# Fitting a minibinder to a GyrI-like protein

A phenylalanine sat in the middle of this site, with the rest of its helix to one side and strands and loops to the other. It belonged to the target, a GyrI-like domain-containing protein from Lactobacillales.

Target sequence: MNYQLETKPRFKVIGYSERFQTTNNQENFGEISRMWEMLKPNQMTTLFSYSDSAIGGLLGVSDENEHENFNYLIGTISQIEEIENLTVIDFPEAEWLLFSCEGSIPNAMMHLKGKVLKEYLPTSIFEQLKLPRIEVYPQGDMTSDVYHSELWVPVKKRD

The starting design, a 65-residue minibinder: SETVEELGDELDEELEKATSFEEALEAIRKFIEKFRKVKGKDSSQAGTLMQFLYYYVRRRFRRRR

Co-folded model of the target and the binder:
């Protein structure tokens, strides 16, 4: 499994968050895809107007903070402290595994998440911190077989 | 800001009124020009925003055969 390990300083993500029910303790990709499809032009405008991300794209942030629920946020990196009608997630300085995939969305990301979360991480020297995971969708043709996207997982080494 | 919210709302209205793919693309072009002025001259965010708006519009208007 190819990955990069990077220490990231503290950062914030702002965005639109929704709560979903898990199915068999897993994220429901159908509901997440519908959330992306419902993102409106004025919401896109707001996110990009406050973005200071060098990535030039949008983020999908998955937070499994309850037994039967997870939160999913569509957003961007921003230094703004607070903003009306948006959720702000603070990420502390941490080590991150950065995984890449190539292919059209959503299938490439679904496949990557399955390999990382169900196959790689459980047998690796790493364990995920109690922080959300981040899907990274940079500028590019998301319907292309060569579209590049990333999954960021905050980790520590197992002891 | 108030200006960002007004631009976004105007765009939503123009895209709702658009009756063709070309009409929607023109609305996006005009909007991006205004957005660049609000955000700053060389914001890479405007280019990326234009791309996401393009996909939004493409989903609404299918290519004719």
């Amino acid at each position: 499994m190819n990955y990069q390990l990077e220490t990231k300083p503290r950062f914030k993500v702002i965005g639109y968050s929704e709560r979903f029910q898990t199915t068999n303790n897993q994220e429901n990709f159908g509901e997440i895809s519908r959330m992306w499809e419902m993102l409106k032009p004025n919401q896109m405008t707001t996110l990009f107007s406050y973005s200071d991300s060098a990535i030039g794209g949008l983020l999908g942030v998955s937070d499994e903070n309850e037994h039967e629920n997870f939160n999913y946020l569509i957003g961007t990196i921003s230094q703004i402290e607070e903003i009306e009608n948006l959720t702000v997630i603070d990420f502390p300085e941490a080590e991150w595994l950065l995984f890449s995939c190539e292919g059209s969305i959503p299938n490439a990301m679904m496949h990557l998440k399955g390999k990382v979360l169900k196959e790689y991480l459980p047998t690796s020297i790493f364990e995920q911190l109690k922080l959300p995971r981040i899907e990274v969708y940079p500028q590019g043709d998301m319907t292309s077989d060569v579209y590049h996207s990333e999954l960021w997982v905050p980790v520590k080494k197992r002891d | 800001s108030e200006t960002v919210e007004e631009l976004g709302d105007e765009l939503d209205e123009e895209l709702e009124k658009a009756t063709s793919f070309e009409e929607a693309l023109e609305a996006i072009r005009k909007f991006i020009e205004k957005f660049r002025k609000v955000k700053g001259k060389d914001s890479s965010q405007a280019g990326t925003l234009m791309q996401f708006l393009y996909y939004y519009v493409r989903r609404r208007f299918r290519r004719r055969r």

Binder helices 1 and 2 lay against the target helix spanning Pro41 to Ser49. Binder helix 3 covered the target's central Phe48 and reached the loop beginning at Gln139.

Each step made one mutation in the binder and was compared with the baseline, the best design so far. All structures and outcomes here were computed rather than measured, so real binding may differ.

## Around the target's Pro41 and Met44

The first step, Asp12Ala, scored about level with the baseline and was not kept. The aspartate had touched the target's Pro41 and hydrogen-bonded to Asn42, while alanine made no lasting contact. Those interactions apparently brought aspartate little net benefit.

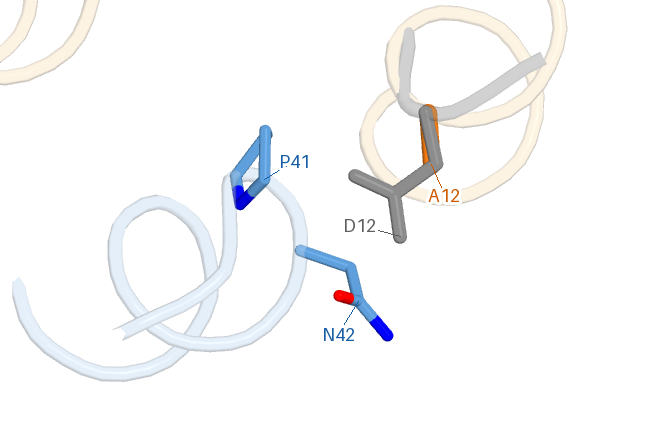
Asp12Ala beside target Pro41 and Asn42, with the old side chain gray, the new one orange and target residues blue. Each close-up shows one of several predicted models, with close polar atoms joined by dashes; the text goes by what most predictions agree on, which may be fewer bonds.

Leu11Tyr was predicted to bind far more weakly. Tyrosine still met the target's Pro41, as leucine had, but the binder's Leu15 lost touch with that proline. The larger ring may have crowded a closely fitted patch.

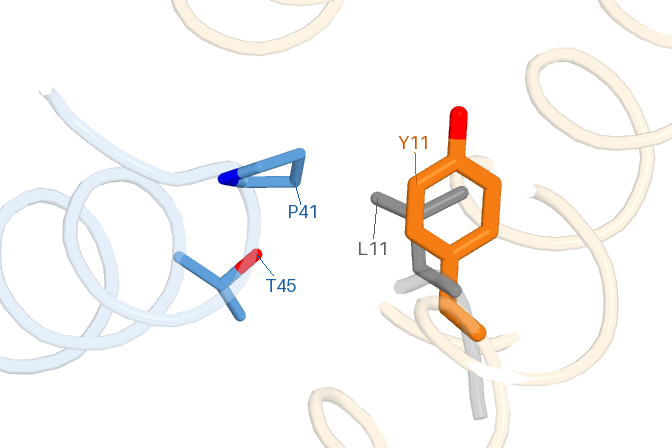
Leu11Tyr with target Pro41 and Thr45.

With Leu53Phe, the modelled interface deteriorated. Phenylalanine kept leucine's contact with target Pro41 and added Met44. Despite gains elsewhere too, binder Leu11 left Pro41 and binder Phe35 left target Thr45 and Phe48, suggesting that the extra bulk displaced its neighbours.

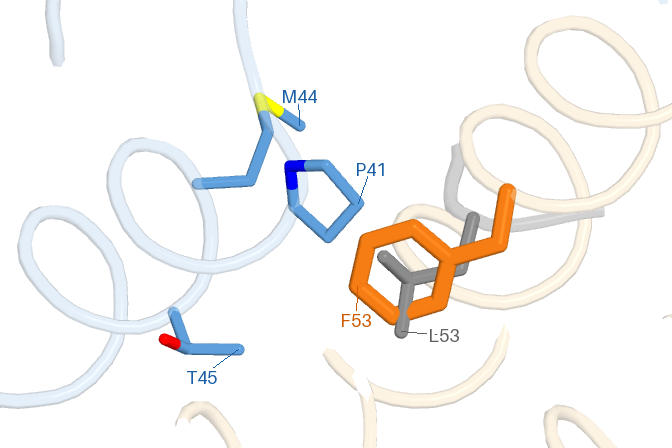
Leu53Phe with target Pro41, Met44 and Thr45.

Leu49Ile scored far below the baseline. Leucine had nestled against the target's Met44, Thr45 and Phe48. Isoleucine missed Met44, and binder Phe35 came away from the other two. These side chains are equal in size, so branching closer to the backbone probably spoiled the fit.

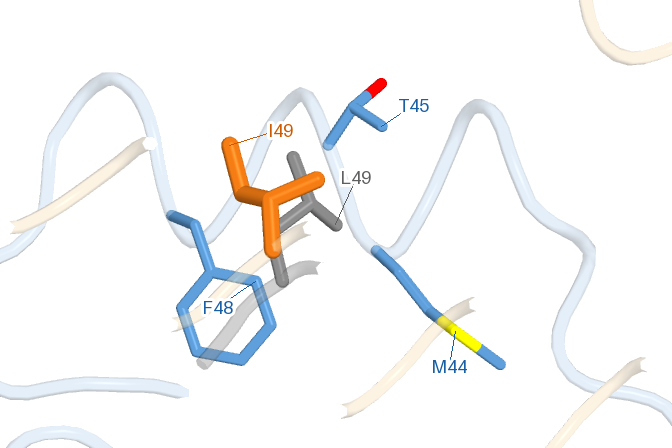
Leu49Ile with target Met44, Thr45 and Phe48.

## Facing the target's Asn42

Asp12Asn was predicted to bind more tightly and became the new baseline. Asparagine gave up the contact with target Pro41 but kept hydrogen bonds to the side chain and backbone of Asn42. A neutral amide may provide that bonding without the cost of partly burying a charge, which would also explain why aspartate had done no better than alanine.

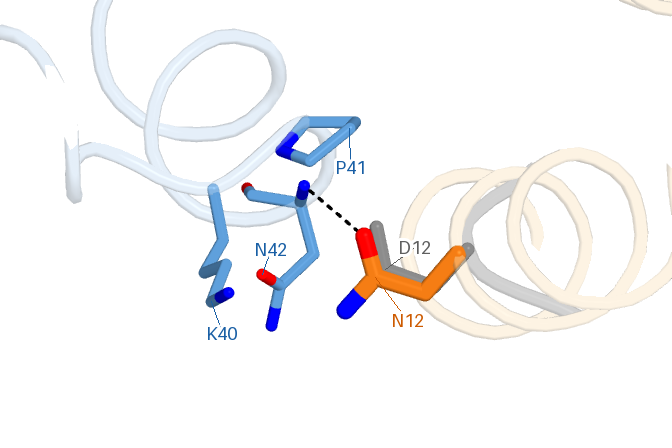
Asp12Asn with target Lys40, Pro41 and Asn42.

The predicted effect of Asn12Ser was negative, so asparagine stayed. Serine held only the backbone hydrogen bond to target Asn42, and binder Thr48 lost its bond to target Gln139. Serine was probably too short to engage Asn42 fully.

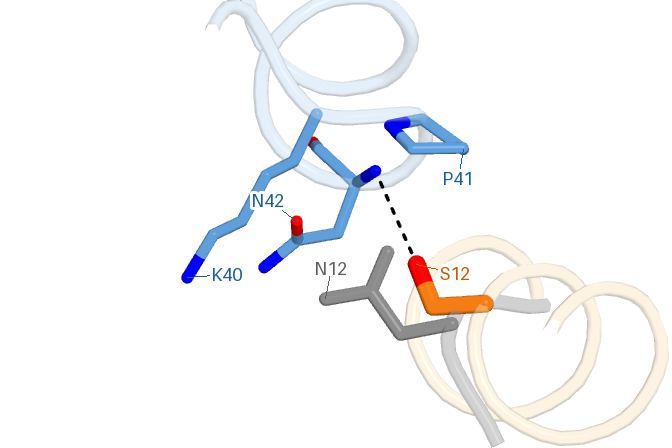
Asn12Ser with target Lys40, Pro41 and Asn42.

## The middle of binder helix 3

Gln51Ser left predicted binding about the same and was not adopted. Glutamine had lain against target Gln139 and Gly140, hydrogen-bonding to the glycine backbone, whereas serine only grazed them. New contacts, from binder Phe52 to target Tyr137 and from binder Tyr55 to target Met142 and Thr143, may have compensated.

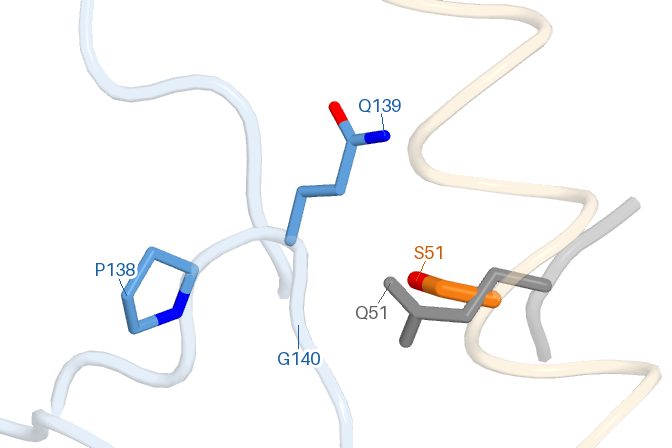
Gln51Ser with target Pro138, Gln139 and Gly140.

Phe52Lys scored on a par with the baseline, which stayed unchanged. Lysine retained the contact with target Phe48 but lost those with Leu58 and Met142. The contacts did not explain why giving up this hydrophobic packing cost so little.

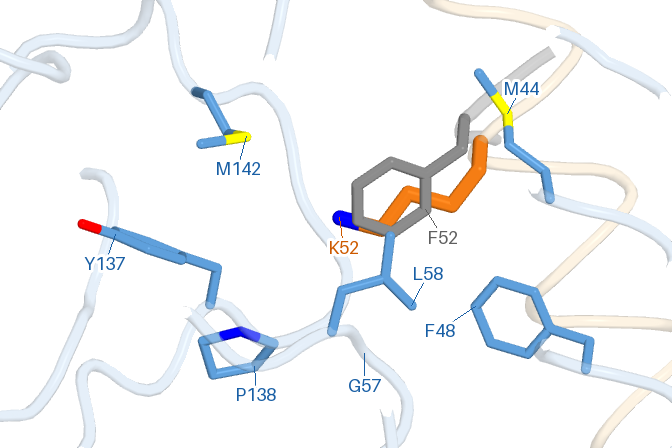
Phe52Lys among target residues including Phe48, Leu58 and Met142.

## Along the target helix

Leu11Phe made the design far less likely to bind, by the model. The ring still touched target Pro41, but the adjacent binder residue, Asn12, lost its whole hold on target Asn42. Since tyrosine had fared similarly, the likely problem was aromatic bulk rather than the hydroxyl.

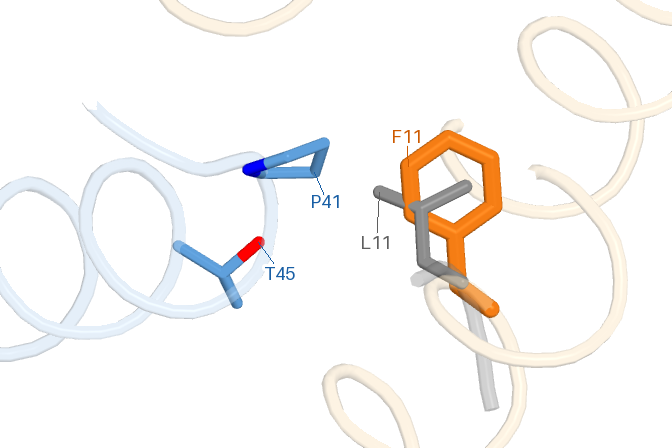
Leu11Phe with target Pro41 and Thr45.

The modelled interface deteriorated sharply with Val4Tyr. Valine had touched target Ser49, and tyrosine reached Tyr50 as well. Further along, however, binder Asn12 lost its hydrogen bonds to target Asn42, as though the large ring had levered helix 1 out of position.

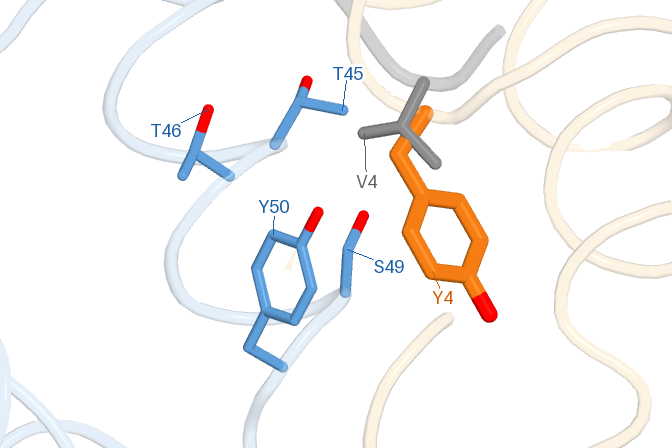
Val4Tyr with target Thr45, Thr46, Ser49 and Tyr50.

Leu49His scored below the baseline. Histidine kept target Phe48 but lost Met44 and Thr45. Binder helix 1 also shed contacts, while binder Lys41 found new hydrogen bonds to the target backbone. A flat, polar ring seemed a poor match for this largely nonpolar spot.

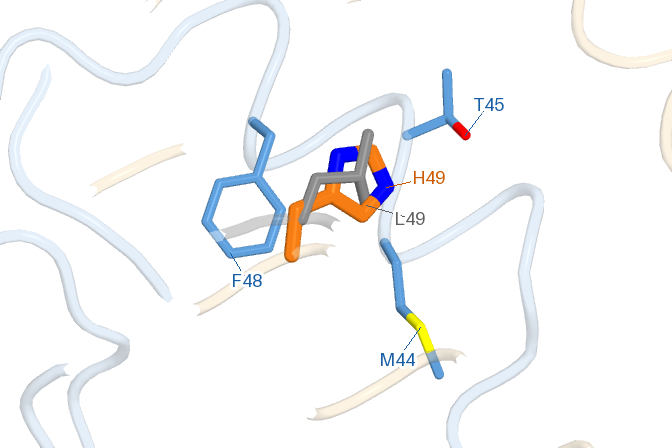
Leu49His with target Met44, Thr45 and Phe48.

Leu49Met was predicted to bind far more weakly. Like isoleucine, methionine touched target Thr45 and Phe48 but missed Met44, and binder Phe35 again parted from Thr45. Hydrophobic character without leucine's shape appeared to be insufficient.

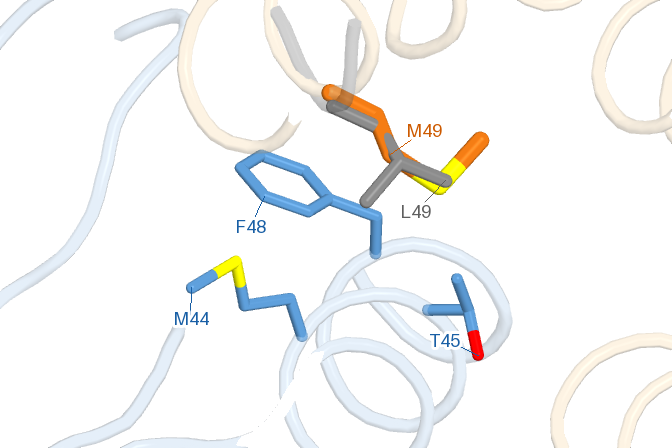
Leu49Met with target Met44, Thr45 and Phe48.

Lys39Tyr had a negative predicted effect. Tyrosine stayed against target Ser49 but lacked lysine's hydrogen bond to its backbone, and the salt bridge from binder Arg58 to target Asp141 disappeared. A flexible amine may better suit an exposed carbonyl at the end of a helix.

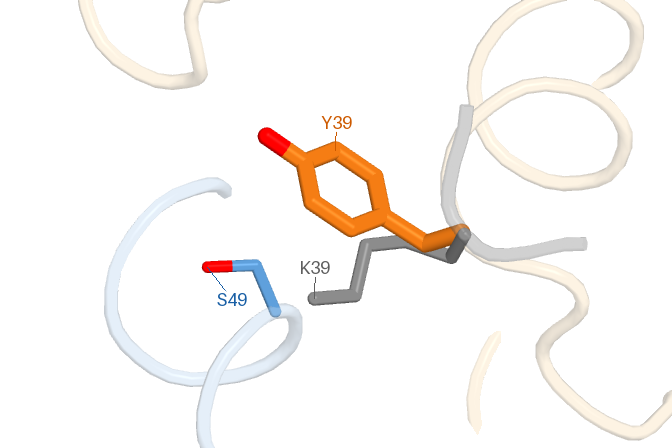
Lys39Tyr with target Ser49.

## The target's strands and loops

Thr48Tyr scored far below the baseline. Threonine had touched target Phe48 and hydrogen-bonded to Gln139 and the Gly56 backbone. Tyrosine spread further, onto target Gly57, Leu58 and Pro138, but those bonds were lost, along with binder Arg58's salt bridge. Broader contact apparently could not replace well-placed polar interactions.

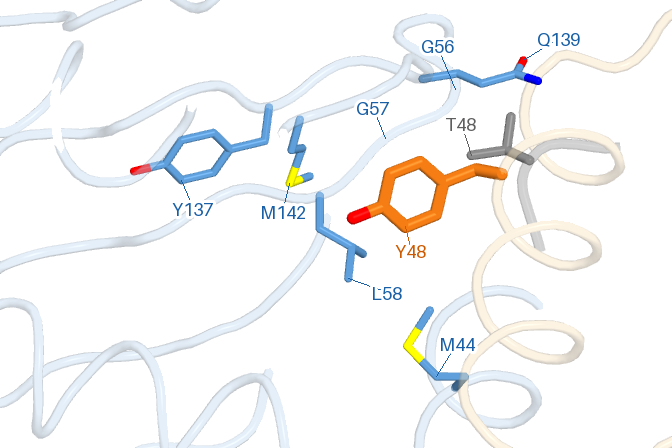
Thr48Tyr among target residues including Gly56, Gly57, Leu58 and Gln139.

Arg58Ala made little difference to predicted binding and was not carried forward. Alanine offered nothing in place of arginine's salt bridge to target Asp141 and hydrogen bond to Thr143. Such interactions may be worth little at the rim of an interface, where water competes for them.

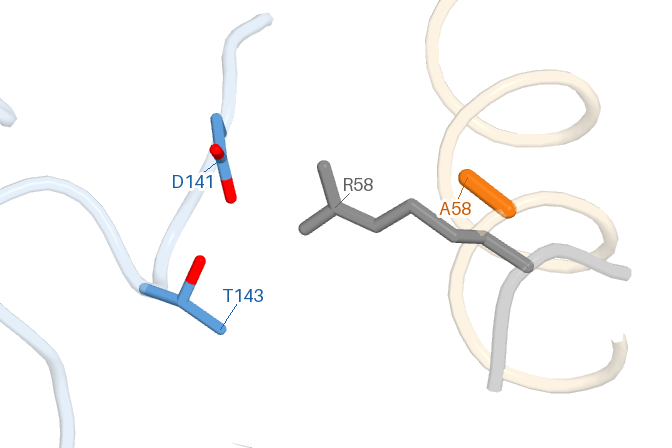
Arg58Ala with target Asp141 and Thr143.

## Around the target's Thr45

Leu49Trp left the design far less likely to bind, by the model. The binder could not be placed reliably, so there were no new contacts to interpret. Tryptophan was presumably too large for leucine's place among target Met44, Thr45 and Phe48.

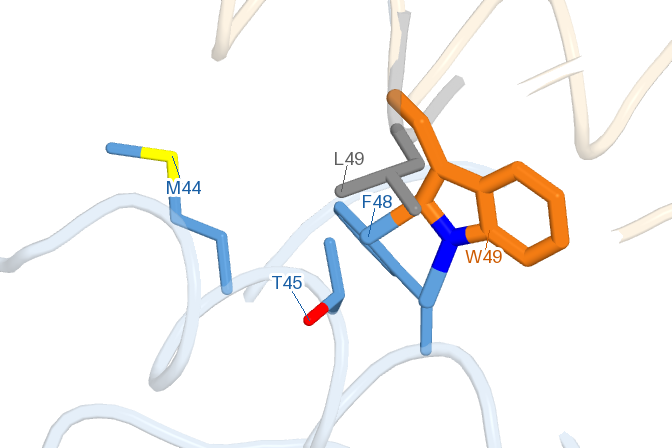
Leu49Trp with target Met44, Thr45 and Phe48.

The predicted effect of Phe31Tyr was strongly negative. Either ring rested on target Thr45, but with tyrosine, binder Phe35 lost that threonine and binder Asn12 lost its hydrogen bonds to target Asn42. Making room for the added hydroxyl may have shifted both helices.

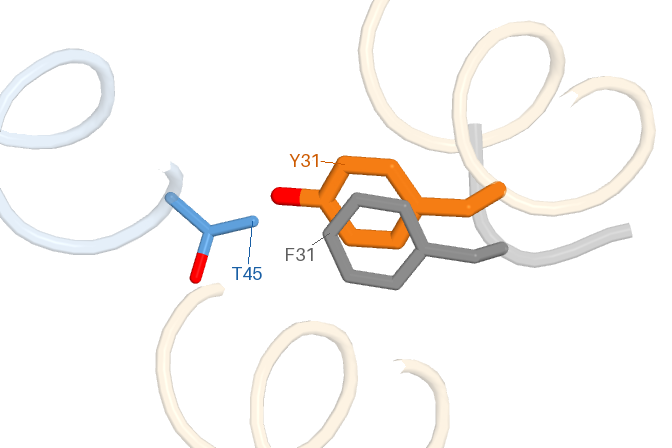
Phe31Tyr with target Thr45.

With Leu49Asn, the modelled interface deteriorated greatly. Of leucine's target partners, only Phe48 remained, and binder Phe35 slipped off target Thr45. Asparagine branches much as leucine does, but its polar amide probably could not supply the same hydrophobic packing.

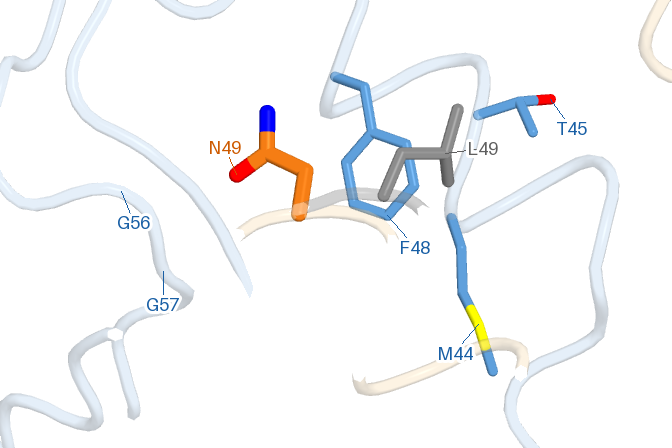
Leu49Asn with target Met44, Thr45, Phe48, Gly56 and Gly57.

Phe31His scored above the baseline and was kept. Histidine preserved the ring contact with target Thr45 and added a hydrogen bond to it. Binder Gln45 also gained contacts with target Phe48 and Ser51, as did binder Phe52 with target Pro138. The compact ring plausibly gave the threonine's hydroxyl a partner without tyrosine's extra length.

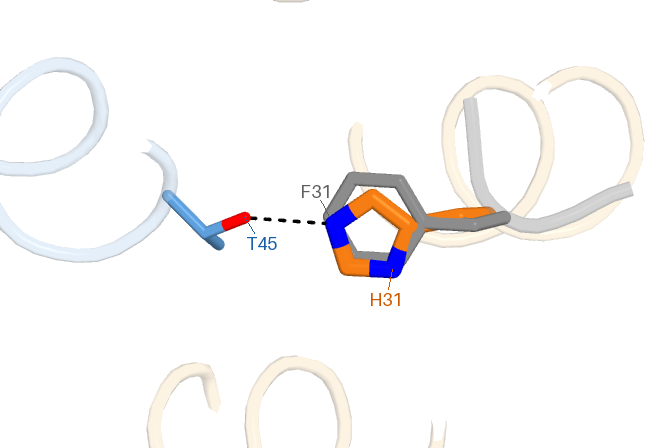
Phe31His with target Thr45.

## The interface as a whole

The best design carried Asp12Asn and Phe31His. Its interface was modelled with confidence, and it was predicted to bind far more tightly than the starting design.

Final sequence: SETVEELGDELNEELEKATSFEEALEAIRKHIEKFRKVKGKDSSQAGTLMQFLYYYVRRRFRRRR

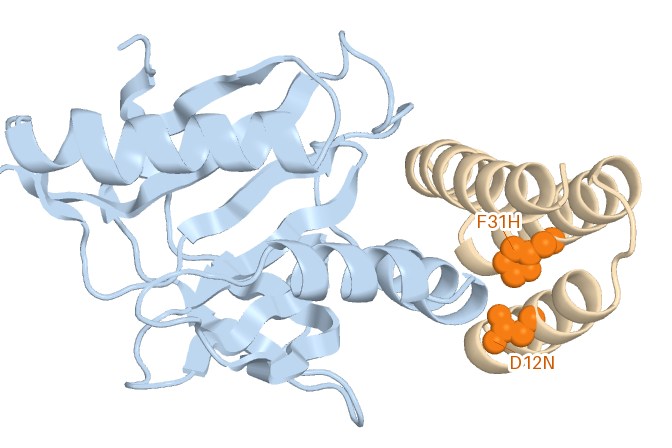
The final complex, with the target pale blue, the binder pale orange and the side chains changed by Asp12Asn and Phe31His as orange spheres.

The predictions favored a close fit along the target helix. At its centre was binder Leu49, against target Met44, Thr45 and Phe48, where every replacement tried scored lower. Around it, aliphatic side chains did better than aromatic ones: binder Leu11 and Leu53 on target Pro41, and binder Val4 by target Ser49.

They also favored hydrogen-bonding groups of suitable reach: a neutral amide at binder position 12 for target Asn42, a small polar ring at 31 for Thr45, lysine at 39 for the Ser49 backbone, and threonine at 48 beside Gly56 and Gln139. Binder positions 51, 52 and 58 each tolerated the one mutation tried.

By these predictions, a binder for this target should keep its leucine at position 49, pair the target's Asn42 and Thr45 with compact polar side chains, and avoid larger aromatic rings that disturb the surrounding fit, even when they touch more of the target.